Reshaping a minibinder against acyl carrier protein

The starting design is a 69-residue minibinder that lays its first two helices against acyl carrier protein. Hydrophobic side chains gather around a leucine and a tyrosine on the target, while positive ones reach toward the surrounding acidic residues.

Target: MNREQIFALICAHLADELEVNPGAIRESTRFKEDLEADSLDLYTLVQELEDNCAVKISDEQAAKILTVGEAVEFVLANSAHVDRSQQPPARTSQGSDPE

Starting binder: QSEAFRAVVERVRRIVRRLLFLAGDDPALRRKARRAAKRIARRLFRSARLSGYTDEWIDRLVDELVEEA

Backbone model:
Amino acid sequence: MNREQIFALICAHLADELEVNPGAIRESTRFKEDLEADSLDLYTLVQELEDNCAVKISDEQAAKILTVGEAVEFVLANSAHVDRSQQPPARTSQGSDPE
Amino acid sequence: QSEAFRAVVERVRRIVRRLLFLAGDDPALRRKARRAAKRIARRLFRSARLSGYTDEWIDRLVDELVEEA
């Protein structure tokens, strides 16, 4: 997944759950202040991200995610599904290279 | 319905408990929590390739877990 796909995933979730216009959502959009999201809404978003983006989000990390853009950045930084310089987490691919 | 089934059910149970905790005693929030738990459970069963379970069956599982909480 790339940044655009992650953003689209979040917007689709928010449109379904909060009945908001996905076209009005920006990375600067604040979940609580702009979308009136409650704690249930934030929890369901976190579960959606964990399930679709192969990321684990602690309660402490979730508490620091206040805008849509911050959610996108967290997924980009932590997802196994993100299409960037993603490498297998097993560094042992080099561990079988003692010559 | 082996270990994958047990793992999914246990995760759904934790999610139900957490959603109900966040909803507190507010009936509207508790209804919202139940709906959210059902959507999440259906997705988890699908992701785990547990194809022998209908959405209706999964919804009843969630309802039972809500009653246990």

Every structure and every shift in binding here is computed, with no experiment to confirm it. Each mutant is built from, and compared with, the best design so far, called the current lead.

Problem: What happens with R11K in helix 1, together with R39T and R43Q in helix 2?

Solution: Computed binding stays about level, and the starting design remains the lead. The arginines' salt bridges to target E17, E48, E50 and D51 fade to glancing contacts. Gains elsewhere may compensate, including a hydrogen bond from binder S47 to target D51 and packing of binder I15 against target Q47.

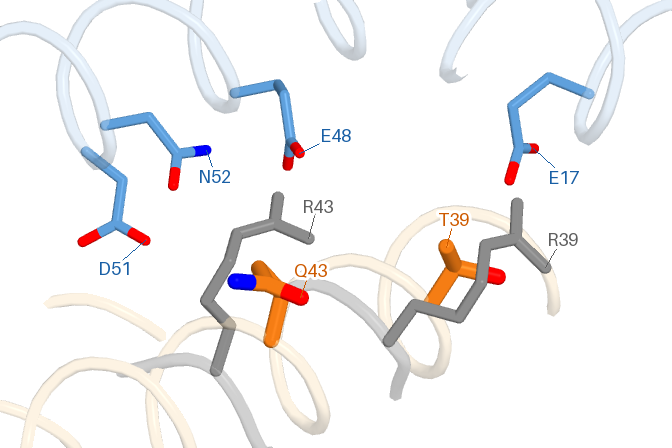
R43Q and R39T beside target E17, E48, D51 and N52, with old side chains gray, new ones orange and target residues blue. Only one of the repeated predictions is pictured each time, with dashes for its possible hydrogen bonds; the text follows the consensus of the predictions, so the two can differ.

Problem: How do three aromatic swaps, R11Y, L19Y and L29F, fare?

Solution: The mutant is far less likely to bind, by the model. Originally, binder R11 pairs with target E50 and D51, L19 touches target Y43, and L29 touches target L40. The mutant cannot be placed reliably, and no single swap can be blamed.

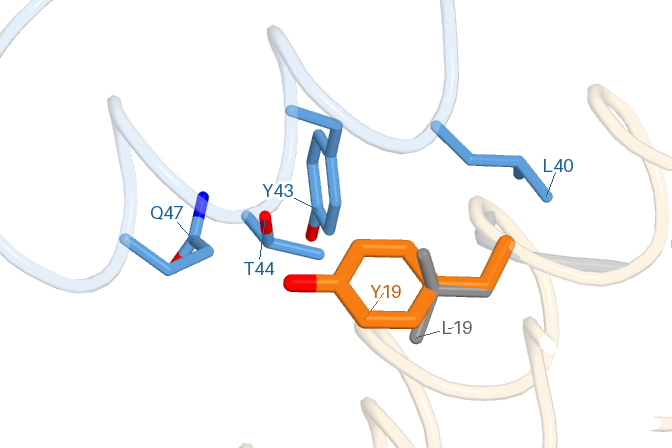
L19Y overlaid on the earlier pose, with target L40, Y43, T44 and Q47.

Problem: What about L29W alone, in helix 2?

Solution: Computed binding falls sharply. The leucine rests on target L40, whereas the tryptophan mutant has no dependable placement. A large ring may not fit there.

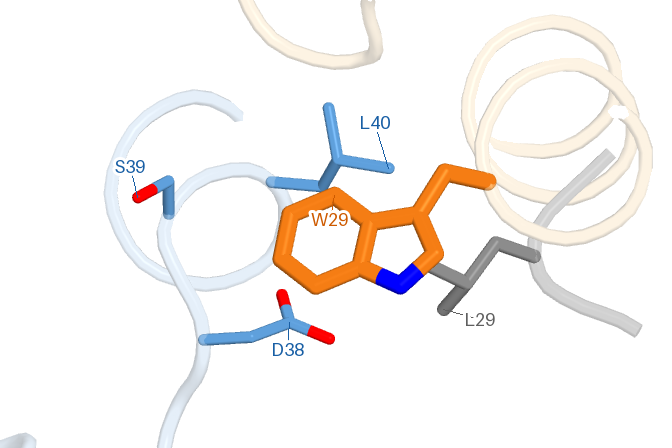
L29W near target D38, S39 and L40.

Problem: What does A33S do, one turn along?

Solution: It is predicted to destabilize the complex greatly. Alanine sits against target L40, but serine only grazes it. A hydroxyl probably suits this greasy spot poorly.

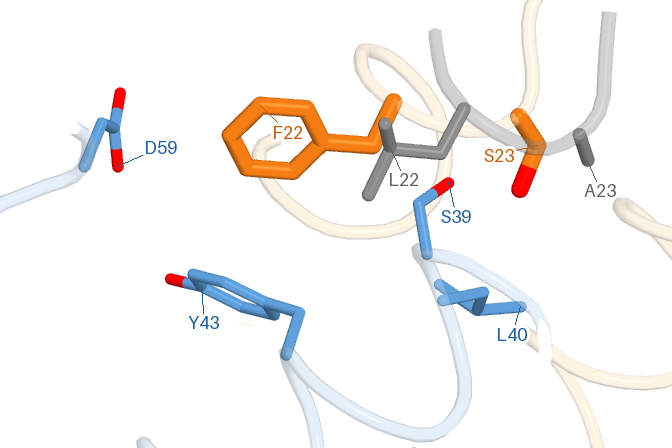
L22F and A23S near target S39, L40, Y43 and D59.

That computed loss for A33S is matched in kind by the mutant that precedes it, which combines L22F and A23S in helix 1 with L44H in helix 2 and is also far less likely to bind, by the model. Binder L22 normally fits against target S39, L40 and Y43, A23 meets target L40, and L44 skims target D51. With no trustworthy structure for that mutant, its three swaps cannot be separated.

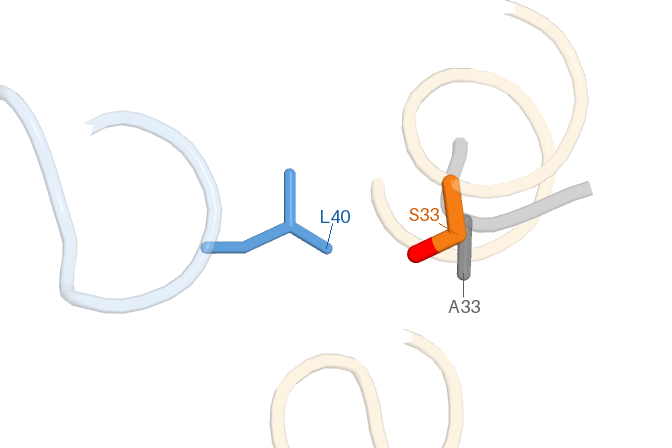
A33S beside target L40.

Problem: How does the binder respond to I40L in helix 2?

Solution: Computed binding goes up, and this mutant becomes the current lead. Isoleucine contacts target Q47, while leucine reaches both T44 and Q47. Moving the branch farther from the backbone may improve the fit, and leucine generally favors helices. The gain comes although binder A33 loses its packing on target L40 and binder R43 its bridge to D51.

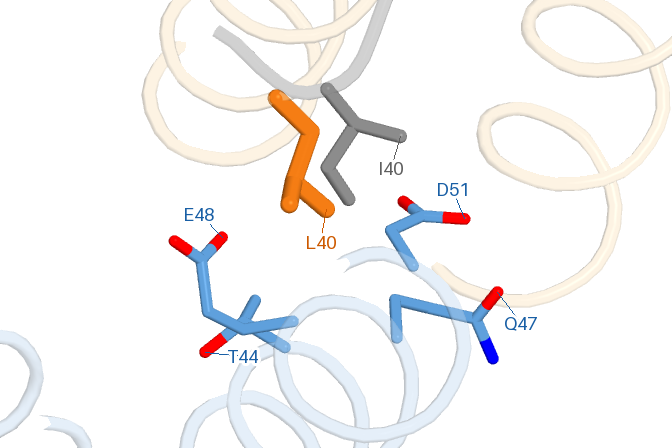
I40L among target T44, Q47, E48 and D51.

Problem: With I40L in place, what does R11F do?

Solution: The model makes binding much less likely. In the lead, R11 hydrogen-bonds to target Q47 and pairs with E50 and D51, while the mutant's pose is uncertain. Since lysine was tolerated earlier without those bridges, the trouble may be an aromatic ring in acidic surroundings.

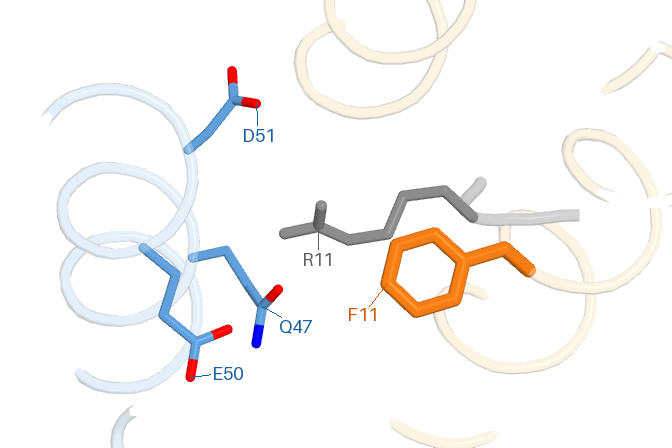
R11F facing target Q47, E50 and D51.

Problem: What follows from combining I15V, L19A and K32I?

Solution: Computed binding drops steeply. Binder I15 and L19 together cover target L40, Y43 and Q47, and binder K32 bridges to D38 and D41. No reliable arrangement emerges for the mutant. Smaller hydrophobic side chains, the missing charge or both could be responsible.

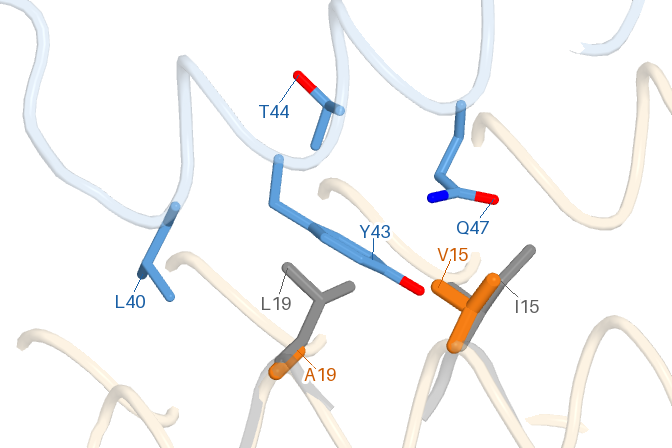
I15V and L19A overlaid on the earlier pose, with target L40, Y43, T44 and Q47.

Problem: What does I15W change in helix 1?

Solution: Predicted binding is essentially unchanged, so the swap is not kept. Tryptophan lies against target Y43 and Q47 as isoleucine does, and adds a hydrogen bond to Q47. Binder L40 loses its own contact with Q47, perhaps cancelling the benefit.

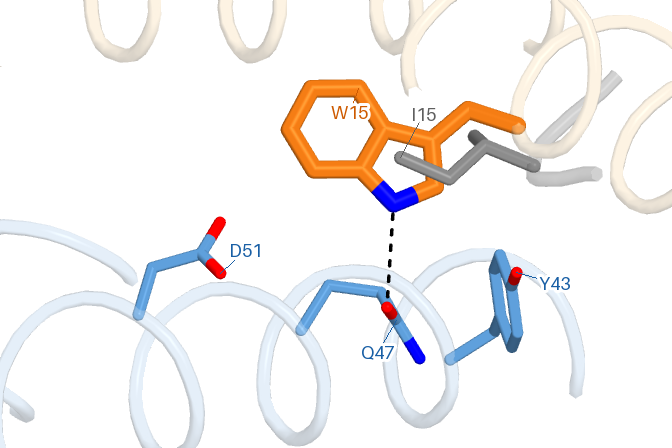
I15W with target Y43, Q47 and D51.

Problem: Does R39K, one positive residue for another, matter?

Solution: It is predicted to stabilize the complex, and it joins I40L in the current lead. Arginine only brushes target D16 and E17 in the previous lead, whereas lysine forms salt bridges with both and lies against E17. Its shorter side chain seems to position the charge better.

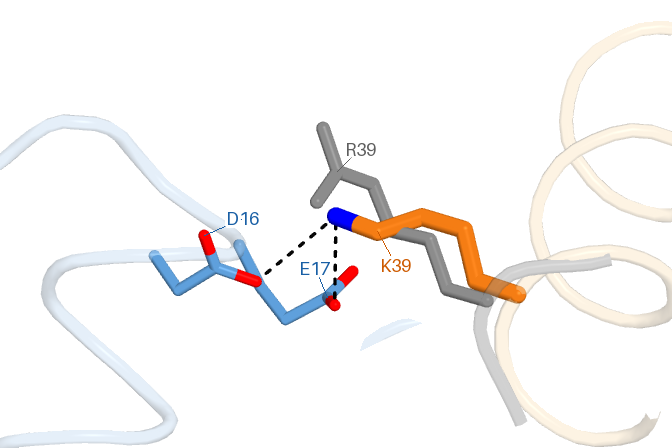
R39K beside target D16 and E17.

Problem: And K39H at the same position?

Solution: Computed binding goes down. Both salt bridges disappear, leaving a faint contact with target E17. Histidine is shorter and mostly uncharged at neutral pH, which probably makes it a poorer partner for these acids.

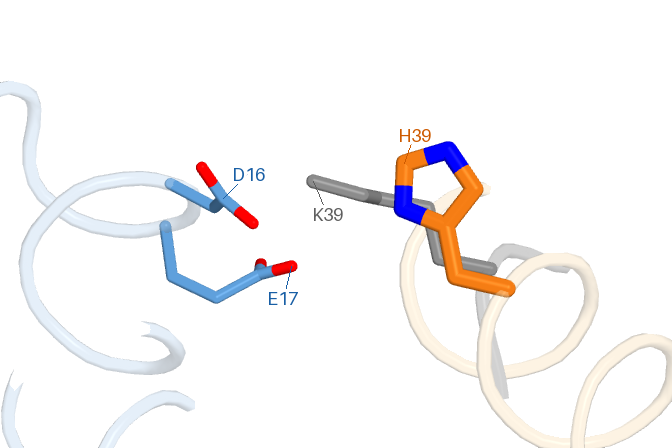
K39H beside target D16 and E17.

Problem: What if E10R is combined with K39R and L40I, which restore two starting residues?

Solution: This mutant is less likely to bind, by the model. Binder position 10 makes no lasting target contact either way. R39 bridges to target E17 but not D16, I40 still meets Q47, and binder L19 loses contact with target L40. This agrees with the earlier single swaps, though an effect of E10R cannot be excluded.

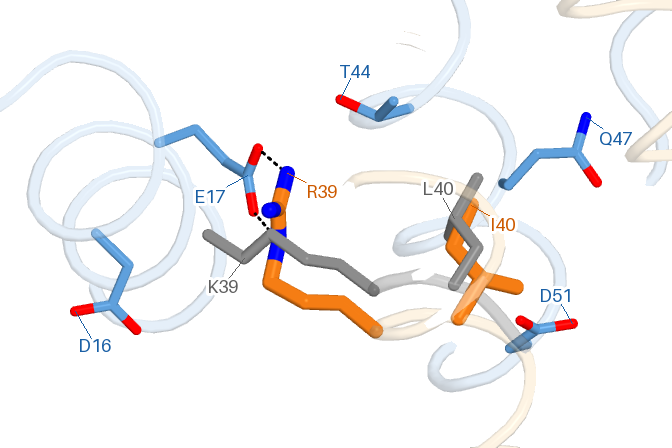
K39R and L40I with target D16, E17, T44, Q47 and D51.

Problem: How does L22Q in helix 1 fare?

Solution: It is predicted to destabilize the complex severely. Leucine nestles among target S39, L40 and Y43, and with glutamine the model finds no convincing pose. A polar amide is probably a poor match for this largely hydrophobic patch.

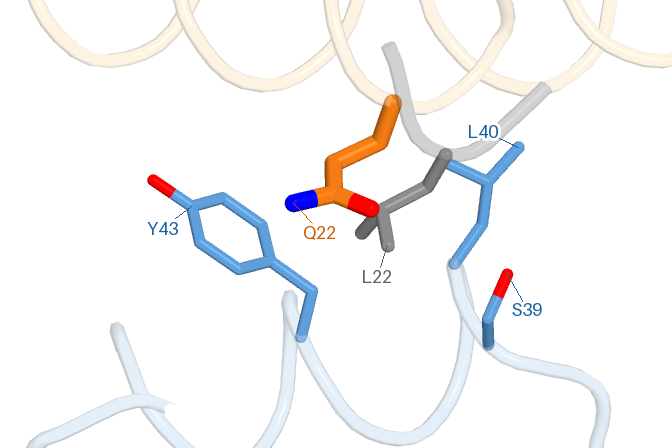
L22Q among target S39, L40 and Y43.

Problem: What about L22P?

Solution: Computed binding again plunges, and the binder's placement is unclear. Proline lacks leucine's reach toward those three target residues, and it may also distort the helix.

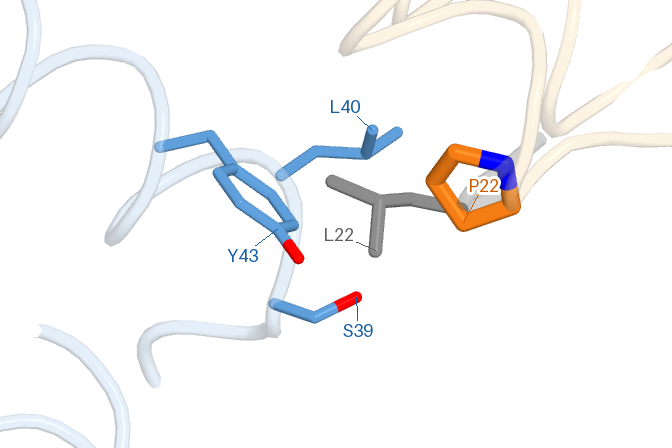
L22P among target S39, L40 and Y43.

Problem: What does R18P do, one turn earlier?

Solution: Binding becomes far less likely in the model. Proline still touches target Y43, but arginine's salt bridge to D59 is gone. Binder I15 also leaves Y43, although A33 regains target L40. Both lost charge and a strained helix could contribute.

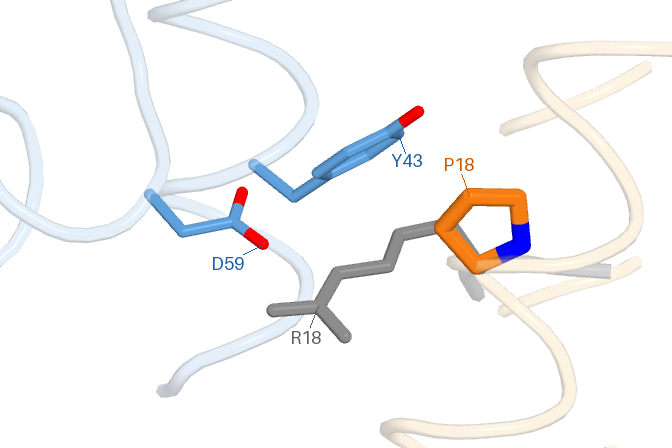
R18P near target Y43 and D59.

Problem: What comes of A36R and S47R in helix 2, with S51L in the following loop?

Solution: Computed binding rises, and all three enter the current lead. Where A36 hardly reaches target T44, R36 lies against T44 and E17, bridges to E17 and D41, and hydrogen-bonds to the E17 backbone. Position 47 goes from no steady contact to a salt bridge with target D51. Binder position 51 stays out of steady contact, and binder R11 loses its bridge to E50. The arginines plausibly drive the gain, but neither is tested alone.

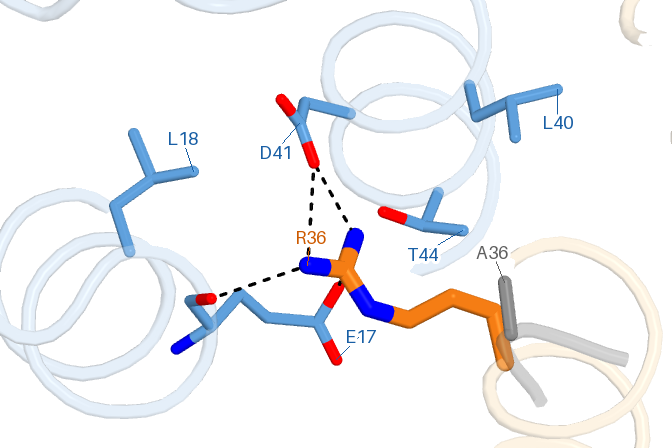
A36R with target E17, L18, L40, D41 and T44.

Problem: How does this lead respond to L22T?

Solution: The swap is predicted to be strongly destabilizing. Leucine's contacts with target S39, L40 and Y43 give way to an unresolved pose. Threonine is shorter and more polar, so it probably cannot fill the same space.

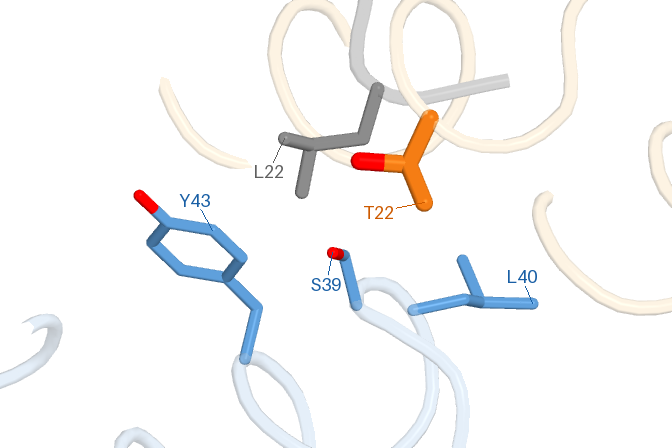
L22T among target S39, L40 and Y43.

The best design carries A36R, R39K, I40L, S47R and S51L. By the model it is far more likely to bind than the start, and its interface is predicted with confidence.

Final binder: QSEAFRAVVERVRRIVRRLLFLAGDDPALRRKARRRAKKLARRLFRRARLLGYTDEWIDRLVDELVEEA

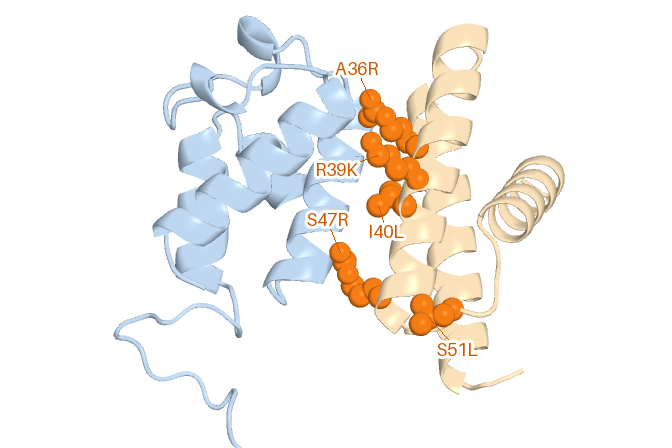
The final complex, with the target pale blue, the binder pale orange and side chains that differ from the start as orange spheres.

The predictions favor a close-fitting hydrophobic center over target L40 and Y43, supplied by binder I15, L19, L22 and L29. Leucine outperforms every replacement tried at positions 22 and 29, while position 15 also accepts tryptophan. At binder position 40, leucine is preferred to isoleucine against target T44 and Q47.

Around that center, they favor positive side chains facing the target's acids: binder R11 and R47 toward D51, R18 toward D59, K32 toward D38 and D41, R36 toward E17 and D41, K39 toward D16 and E17, and R43 toward E48. Placement seems to matter as well as charge, and not every salt bridge is essential. The model argues against aromatics at binder positions 11 and 29, polar residues at 22 and 33, histidine at 39, and proline at the contacting positions of helix 1.